A phenylalanine sits on a strand of the target, in a site that combines oily side chains with a run of acidic ones. What should an antibody offer such a surface? The target is Gem-associated protein 7-like isoform X2 from Diaphorina citri, possibly just one domain of it, and the binder is an antibody Fv.

Target sequence: MDVDRTSSRSDEEIAAEMREKFLKTMSSLSGQPCTINMFERTVVTAEFQGTNSDLTEFYVRNLKTPIGTFHEHALLRVDDIVDIEI

Starting Fv: VH: EVQLVESGGGLVQPGGSLRLSCAASEIPILFHAMRWVRQAPGKGLEWVSDIKSSRYKSYADSVKGRFSISRDNSKNTMYLQMSDLRAEDTAVYYCARGSSRLRYAFDVWGQGTTVTVSS VL: DIQMTQSPASLSASVGDRVTISCQASQDISNYLNWYQHKPGRAPKLLIFDATSLHTGVPSRFSGSGSGTHFTLTISSLQPEDIATYYCLQNYNDPSTFGGGTKVEIK

Predicted starting complex, target first:
């Protein structure tokens, strides 16, 4: 006779719920202006567009650099980012 | 509302290992500095470790060489790998985040997970 | 490491009293000083950042002052819900270091 022991949430179920909330949040941020603090105190501004499937690249539009350079489309490596303000 | 949820605490013998997790909702952890803070029984708060990116990790002297901080952006989860645990590592471990707007003040905290190091 | 010395270690005051907590840094930390409230069984809560800036949602009876090496947290009119341990934290250098805490109780 089998006993149902699924009354408590597993770590895998909790992780899946958190990932789902994360993906919904990322989708809702598309098009939002952001300030990106990069290594060596480089601060850029852009519009957030998205990320690749393994979350190692950050897609932005209208990137403005501190020296005044403008890029209509840009990919930023996540490892070069200190934090992001949106 | 942003939530941070710690897990992985428990009872472990001296010299043992544990991995703590801090899962985040509502905001990507890659957007923020992430931190571990602990409180031993009867003691105050103690900073343990920070991560801003794979390049920017720092540790308290009391845990250097024994603890390793990391994050997995695809799971929106930060980790603290603890090795060679000692009785003085017994504490409630909190994860927290900081943003550059607050000059990395810890503004969002988890509820904590308890680590007990005992024979 | 920067040492943060808090005083007093504990205090007891009446509802409505003005309460002042001190924090001293072992070196100049400019205004990189934060104040936290911690109640048992709860997550710590940020009150003040940059020594004087009130965090969103924190009651206006809390205020911070100081720069350099000496800082204070003031509760202008103590309320029953302010029973907690209060910590300063320097965020000037790694490692960030907390003061020893000040336990606030109601008489």
């Amino acid at each position: 006779m089998d006993v149902d022991r699924t009354s408590s949430r597993s770590d895998e179920e909790i992780a899946a719920e958190m990932r789902e909330k994360f993906l919904k949040t990322m989708s809702s941020l598309s098009g939002q202006p952001c300030t990106i603090n990069m290594f060596e105190r480089t601060v850029v501004t852009a519009e957030f567009q998205g990320t690749n499937s393994d979350l190692t690249e950050f897609y932005v539009r209208n990137l403005k650099t501190p020296i005044g350079t403008f890029h209509e489309h840009a990919l930023l490596r996540v490892d070069d980012i200190v934090d992001i303000e949106i | 509302e942003v939530q941070l949820v710690e897990s992985g605490g428990g009872l472990v013998q001296p010299g043992g290992s544990l991995r703590l997790s801090c899962a985040a909702s509502e905001i990507p952890i890659l957007f923020h500095a992430m931190r571990w803070v602990r409180q031993a029984p009867g003691k105050g708060l103690e900073w343990v470790s920070d991560i801003k990116s794979s390049r920017y990790k720092s540790y308290a002297d009391s845990v250097k060489g024994r603890f390793s901080i990391s994050r997995d952006n695809s799971k929106n989860t930060m980790y603290l790998q603890m090795s060679d645990l000692r009785a003085e590592d017994t504490a409630v471990y909190y994860c927290a985040r900081g943003s550059s707007r607050l000059r990395y003040a810890f503004d969002v905290w988890g509820q904590g997970t308890t680590v007990t190091v005992s024979s | 490491d920067i040492q943060m010395t808090q005083s007093p270690a504990s205090l007891s005051a009446s509802v409505g009293d003005r309460v002042t907590i001190s924090c001293q840094a072992s070196q100049d930390i400019s205004n990189y000083l934060n104040w936290y409230q911690h109640k048992p069984g709860r997550a710590p809560k940020l009150l003040i950042f940059d020594a004087t800036s009130l965090h969103t949602g924190v009651p206006s009876r809390f205020s911070g002052s100081g720069s350099g090496t000496h800082f204070t947290l003031t509760i202008s009119s103590l309320q029953p819900e302010d029973i907690a341990t209060y910590y300063c934290l320097q965020n000037y250098n790694d490692p960030s270091t907390f003061g020893g805490g000040t336990k606030v109780e109601i008489k």

Every structure and every change in binding described here is computed, and none is measured. Binder residues are marked HC or LC, for heavy or light chain, and unmarked residues belong to the target. Numbering runs sequentially along each chain. Each mutant is made from the best design so far, the parent, and compared with it.

## HC L30K + K52Y

HC Leu30, in CDR-H1, rests on that phenylalanine, Phe58, and HC Lys52, in CDR-H2, lies against Val82. What happens when they become lysine and tyrosine? The pair is predicted to impair binding and is dropped. No reliable pose emerges, though a charge beside Phe58 may be costly to bury.

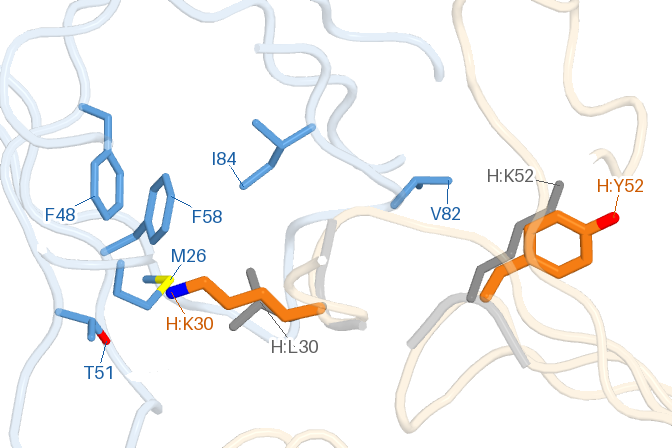
HC L30K + K52Y laid onto the parent's pose near Phe58 and Val82, with old side chains gray, new ones orange and target residues blue. Each close-up shows one of several predicted models, with close polar atoms joined by dashes; only those that persist from model to model count as bonds in the text.

## HC F31L + K52N

HC Phe31 nestles among Met26, Leu29, Phe58, Ile84 and Ile86, its backbone hydrogen-bonded to that of Ile84. Can leucine stand in, while asparagine replaces HC Lys52 beside Val82? The predicted effect is negative, so the parent stays. The mutant cannot be placed with confidence; leucine may underfill the pocket, but either swap could be responsible.

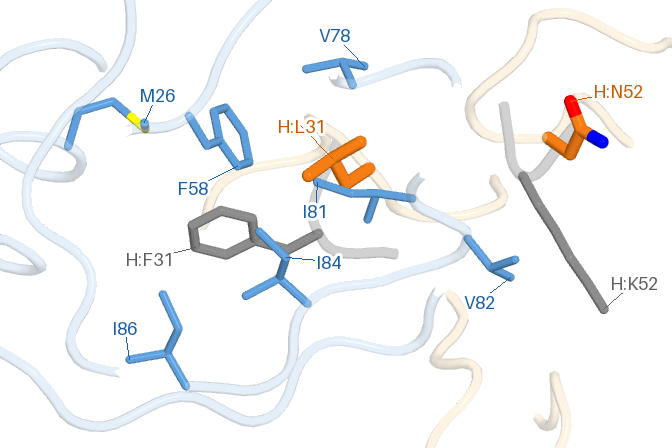
HC F31L + K52N with Met26, Phe58, Val82 and Ile84.

## HC A33P + S99R

HC Ala33 only grazes Asp83, and HC Ser99, in CDR-H3, brushes Asp83 and Glu85. What do proline and arginine bring? They are predicted to improve binding, and both are carried forward.

HC Arg99 lies along Glu85 and forms a salt bridge with it, while HC Pro33 lightly touches Val82 and Asp83. Nearby, HC His32 gains a hydrogen bond to Asp83. Charge pairing probably helps, and proline may steady the loop.

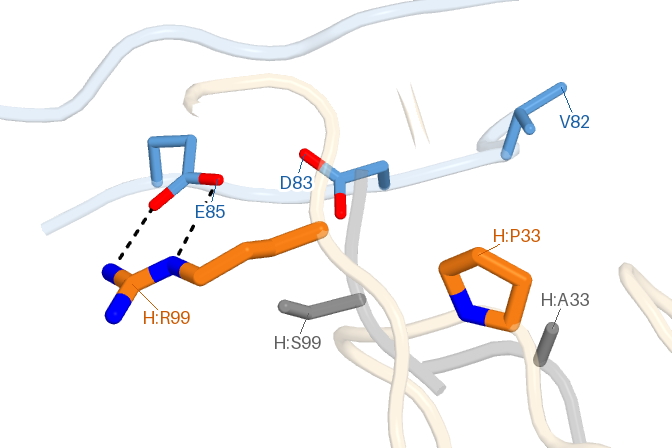
HC A33P + S99R with Val82, Asp83 and Glu85.

## HC S53N + Y104F

HC Ser53 scarcely reaches Phe39, Asp79 and Ile81, while HC Tyr104 leans on Val82 and Asp83. What if the first gains an amide and the second sheds its hydroxyl? This mutant is superior by the score and becomes the parent.

HC Asn53 settles against Asp79 and hydrogen-bonds to the backbone of Asp79 and Ile81. HC Phe104 keeps the tyrosine's partners. The new bonds are a plausible cause, though neither swap is tested alone.

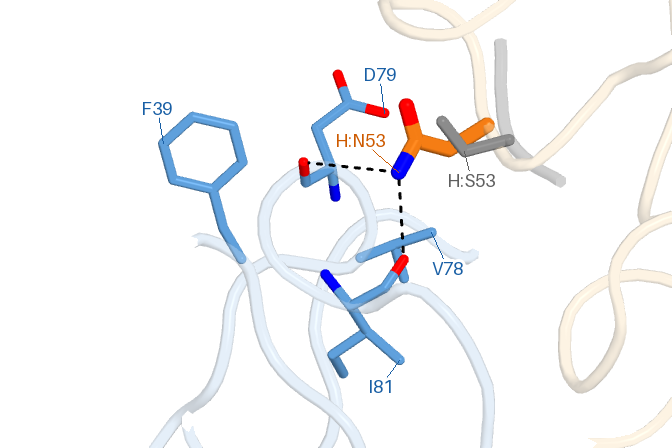
HC S53N with Phe39, Val78, Asp79 and Ile81.

## HC S54F + F104Y

HC Ser54 hydrogen-bonds to Asp79, and HC Phe104 covers Val82 and Asp83. How does a ring at the first position fare, with tyrosine restored at the second? The mutant is expected to be a far weaker binder and is set aside.

HC Phe54 trades the hydrogen bond for contact with Val78, and HC Tyr104 retains only Val82. HC Phe31 loses Met26 and HC His32 its bond to Asp83, suggesting a disturbance that spreads into CDR-H1.

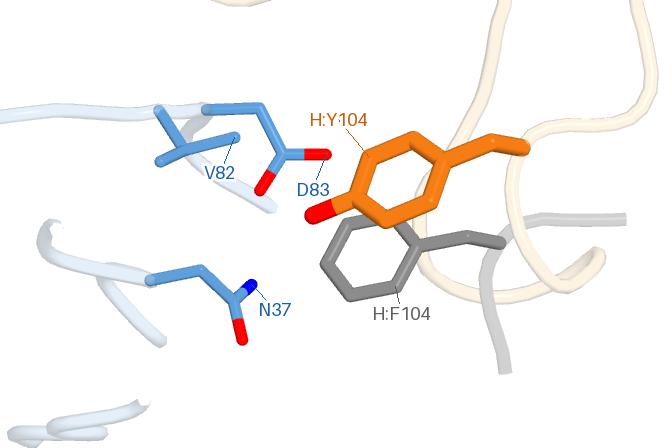
HC F104Y with Asn37, Val82 and Asp83.

## HC N53Y + Y56E

HC Asn53 holds the backbone of Asp79 and Ile81, and HC Tyr56 rests on Phe39. Would tyrosine and glutamate suit these places? The predicted effect is strongly negative, and neither is kept. There is no dependable pose to inspect, but the amide is gone, and the acidic surface may repel glutamate.

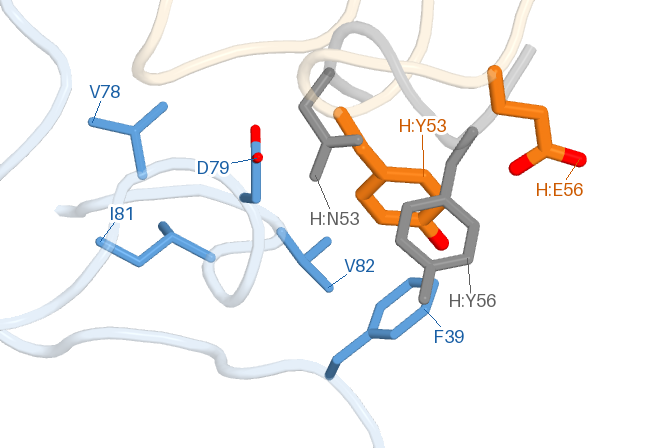
HC N53Y + Y56E with Phe39, Asp79 and Ile81.

## HC R99K + R101H

HC Arg99 and HC Arg101 both form salt bridges with Glu85. Can lysine and histidine do the same job? These swaps are predicted to impair binding severely, so the arginines stay.

HC Lys99 only skims Asp83 and Glu85, and HC His101 meets Glu85 with a hydrogen bond but no salt bridge. Lysine's shorter reach and histidine's mostly neutral ring probably account for the loss.

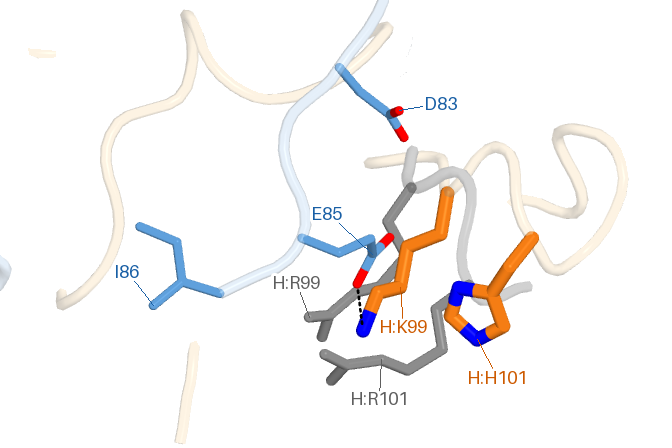
HC R99K + R101H with Asp83, Glu85 and Ile86.

## HC P28I + Y56R

HC Pro28 sits against the helical residues Phe22, Thr25 and Met26, and HC Tyr56 against Phe39. What follows from isoleucine and arginine here? The result is expected to be a stronger binder and takes over as the parent.

HC Ile28 keeps Thr25 and Met26, and HC Arg56 keeps Phe39. HC Leu30 now reaches Val78, while HC Arg55 moves its salt bridge from Asp80 to Asp79. Better seating of CDR-H1 or the added positive charge could be the reason.

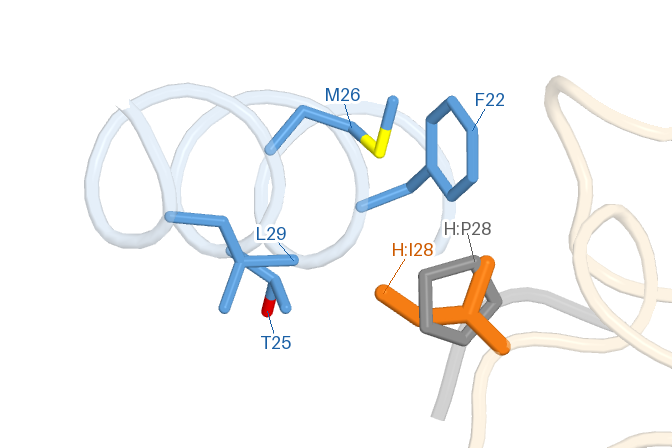
HC P28I with Phe22, Thr25, Met26 and Leu29.

## HC L30P + R99E

HC Leu30 touches Phe58 and Val78, and HC Arg99 pairs with Glu85. What do proline and a reversed charge do? The mutant is far inferior by the score and goes no further. Its pose is uncertain, but glutamate would likely repel Glu85, and proline lacks leucine's reach.

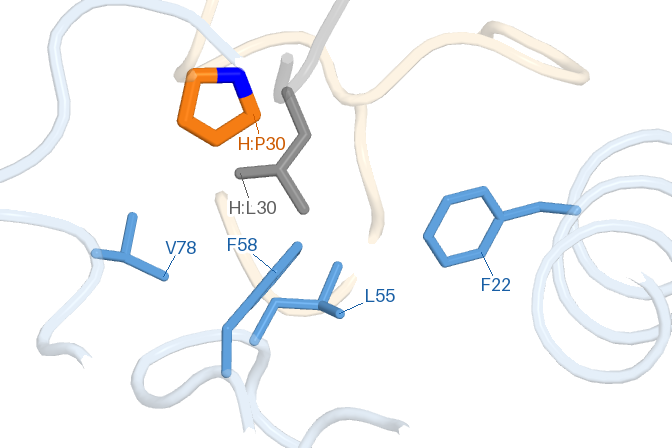
HC L30P with Phe22, Leu55, Phe58 and Val78.

## HC L30D + F104Y

What if aspartate takes the place of HC Leu30 on Phe58 and Val78, and tyrosine that of HC Phe104 on Asn37, Val82 and Asp83? A large negative effect is predicted, leaving the parent in place. No trustworthy complex results. Burying an acid is probably costly, although the tyrosine may share the blame.

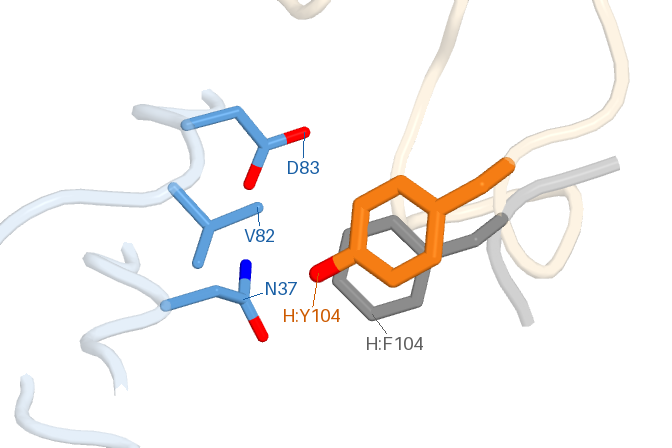
HC F104Y beside Asn37, Val82 and Asp83.

## HC F31W + N53K

The pocket around HC Phe31 now includes Phe48, and HC Asn53 still bonds to the backbone of Asp79 and Ile81. Is there room for tryptophan and lysine? Together they are predicted to impair binding greatly, and both are discarded. Without a settled pose, crowding of the pocket and loss of the amide's bonds remain guesses.

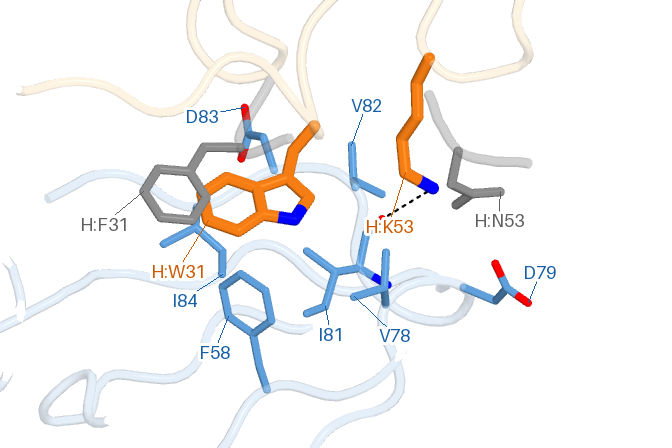
HC F31W + N53K with Phe58, Asp79, Ile81 and Ile84.

## HC S58D + L102G

Neither HC Ser58 nor HC Leu102 makes lasting contact with the target. Does changing them matter? The mutant is inferior by the score and is not kept.

The new residues also stay clear, but HC Arg103 ends up near the like-charged Arg41, and the hydrogen bonds from HC His32 to Asp83 and HC Asn53 to Ile81 disappear. Glycine may loosen CDR-H3 and unsettle its neighbours.

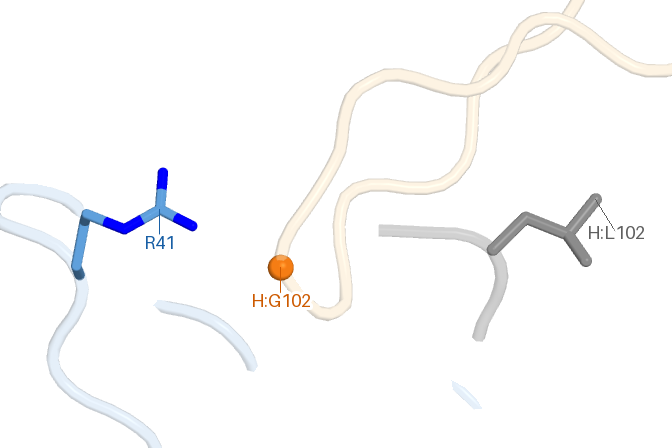
HC L102G near Arg41, with the parent laid onto the new pose.

## HC H32Y + S54V

HC His32 hydrogen-bonds to Asp83, as HC Ser54 does to Asp79. How do tyrosine and valine compare? This is expected to be a weaker binder, so the parent stands.

Both bonds vanish: HC Tyr32 merely brushes the strand from Val82 to Glu85, and HC Val54 hardly meets Asp79. These acids seem to prefer compact polar partners.

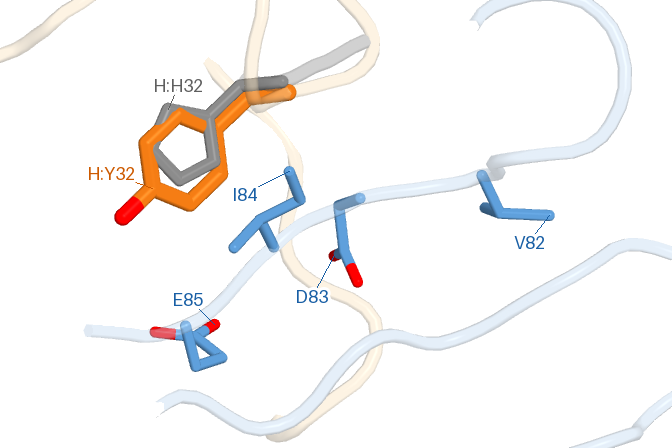
HC H32Y with Val82, Asp83, Ile84 and Glu85.

## HC N53F + F104M

HC Asn53 engages Asp79 and Ile81, and HC Phe104 lies over Asn37, Val82 and Asp83. Could phenylalanine and methionine serve instead? The predicted effect is sharply negative, and the swaps are dropped.

HC Phe53 makes broad contact with Phe58, Val78 and the stretch from Ile81 to Ile84, while HC Met104 keeps Val82 and Asp83. However, HC Leu30 leaves Phe58 and Val78 for Phe22. The new ring apparently gains its contacts by displacing a neighbour.

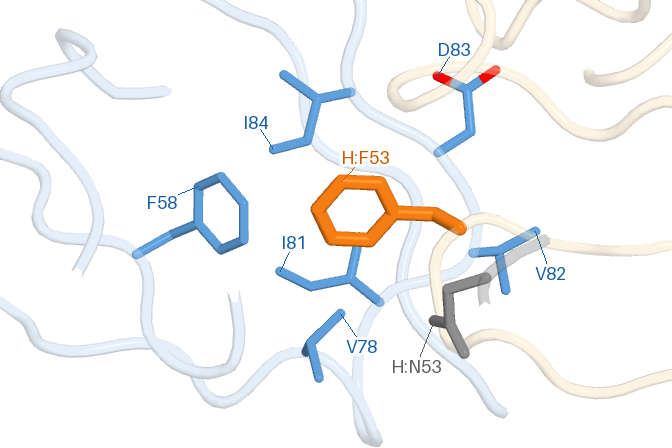
HC N53F with Phe58, Val78 and Ile81 to Ile84, the parent laid onto the new pose.

## HC R56Y + LC Y32E

HC Arg56 rests on Phe39, while LC Tyr32 has no regular partner on the target. What comes of restoring tyrosine at the first and putting an acid at the second? Predicted binding is essentially unchanged, and the parent is retained.

HC Tyr56 also rests on Phe39, and LC Glu32 stays out of steady contact. Phe39 seems to accept either a ring or arginine's flat end.

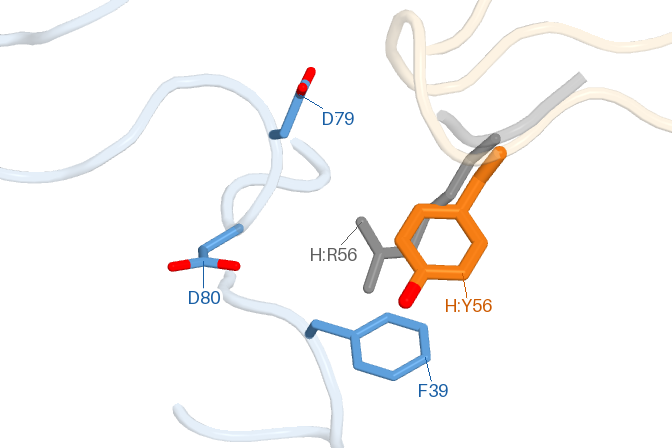
HC R56Y with Phe39, Asp79 and Asp80.

## HC I28M + K52G

HC Ile28 touches Thr25 and Met26, and HC Lys52 touches Val82. What if one side chain lengthens and the other disappears? By the score the mutant is much inferior, and it is left behind.

HC Met28 adds Phe22, but HC Gly52 loses Val82, and HC His32 no longer bonds to Asp83. The lysine may support the loops as well as touch the target.

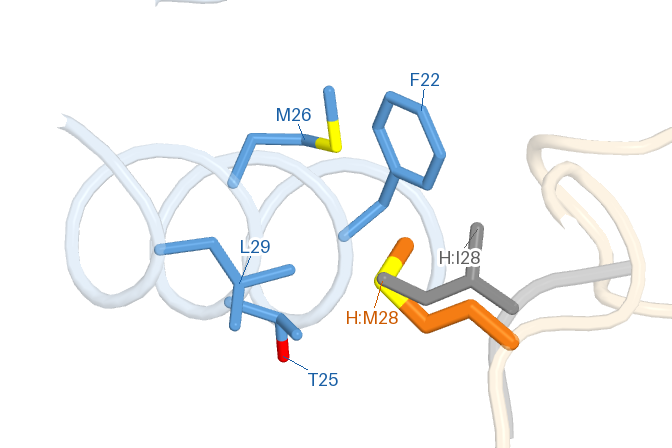
HC I28M with Phe22, Thr25, Met26 and Leu29.

## HC F31Y + R56H

HC Phe31 fills its hydrophobic pocket, and HC Arg56 lies on Phe39. How much difference does a hydroxyl on the ring make, with histidine replacing the arginine? A much weaker binder is expected, so the parent remains.

HC Tyr31 keeps its backbone bond to Ile84 but loses Leu29, Phe48 and Ile86, while HC His56 still meets Phe39. The oily pocket probably accommodates a hydroxyl poorly.

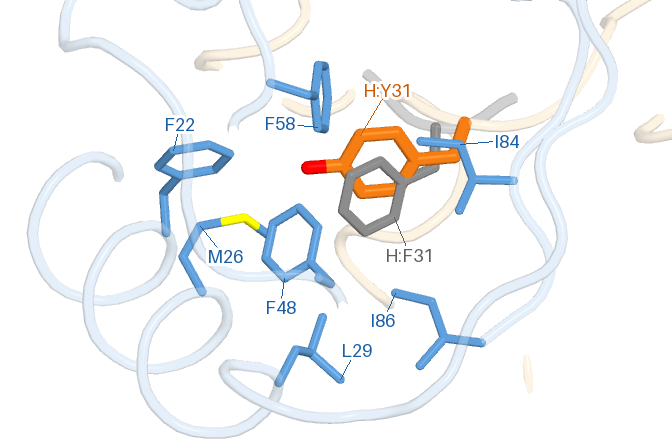
HC F31Y with Met26, Leu29, Phe48, Phe58, Ile84 and Ile86.

## HC G98S + LC Y32D

HC Gly98 and LC Tyr32 both lack persistent contact with the target. What do serine and aspartate change? The predicted effect is positive, and both are kept.

Neither new residue engages the target steadily, while HC Asn53 loses its bond to Ile81 and HC Phe104 its contact with Asn37. The contacts do not explain the gain, though serine might stiffen CDR-H3.

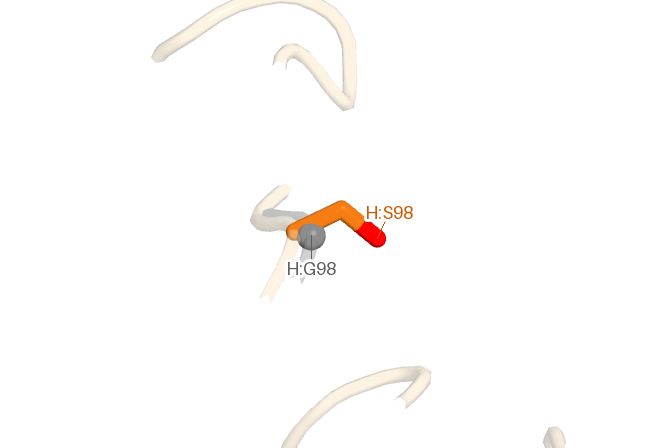
HC G98S, with no target residue near enough to draw.

## What the target wants

That mutant is the best design overall, with a confidently modelled interface and far better predicted binding than the start. It carries HC P28I + A33P + S53N + Y56R + G98S + S99R + Y104F and LC Y32D.

Final Fv: VH: EVQLVESGGGLVQPGGSLRLSCAASEIIILFHPMRWVRQAPGKGLEWVSDIKNSRRKSYADSVKGRFSISRDNSKNTMYLQMSDLRAEDTAVYYCARSRSRLRFAFDVWGQGTTVTVSS VL: DIQMTQSPASLSASVGDRVTISCQASQDISNDLNWYQHKPGRAPKLLIFDATSLHTGVPSRFSGSGSGTHFTLTISSLQPEDIATYYCLQNYNDPSTFGGGTKVEIK

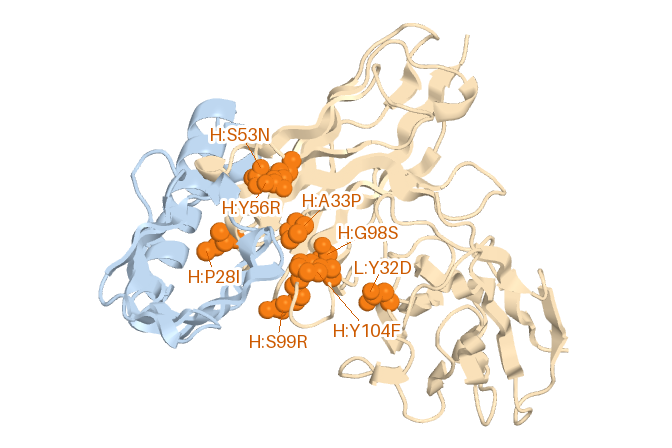
The final complex, with the target pale blue, the binder pale orange and side chains that differ from the start as orange spheres.

Because the swaps come in pairs, preferences at single positions are inferences. On the oily part of the site, the predictions favor a hydrophobic CDR-H1: HC Phe31 in the pocket, HC Leu30 on Phe58 and Val78, and HC Ile28 against the helix.

Along the acidic stretch, they favor positive charge and hydrogen bonds. HC Arg99 and HC Arg101 pair with Glu85, HC His32 and HC Ser100 bond to Asp83, and HC Asn53 and HC Arg55 engage Asp79. HC Pro33 and HC Phe104 add nonpolar cover over Val82, while HC position 56 appears to take arginine or tyrosine.

The predictions disfavor charge or proline at HC position 30, a resized or hydroxylated side chain at HC 31, bulk at HC 53 and 54, and replacement of HC Lys52 or the arginines facing Glu85. They also suggest caution with new glycines in the loops, even at positions that make no steady contact with the target.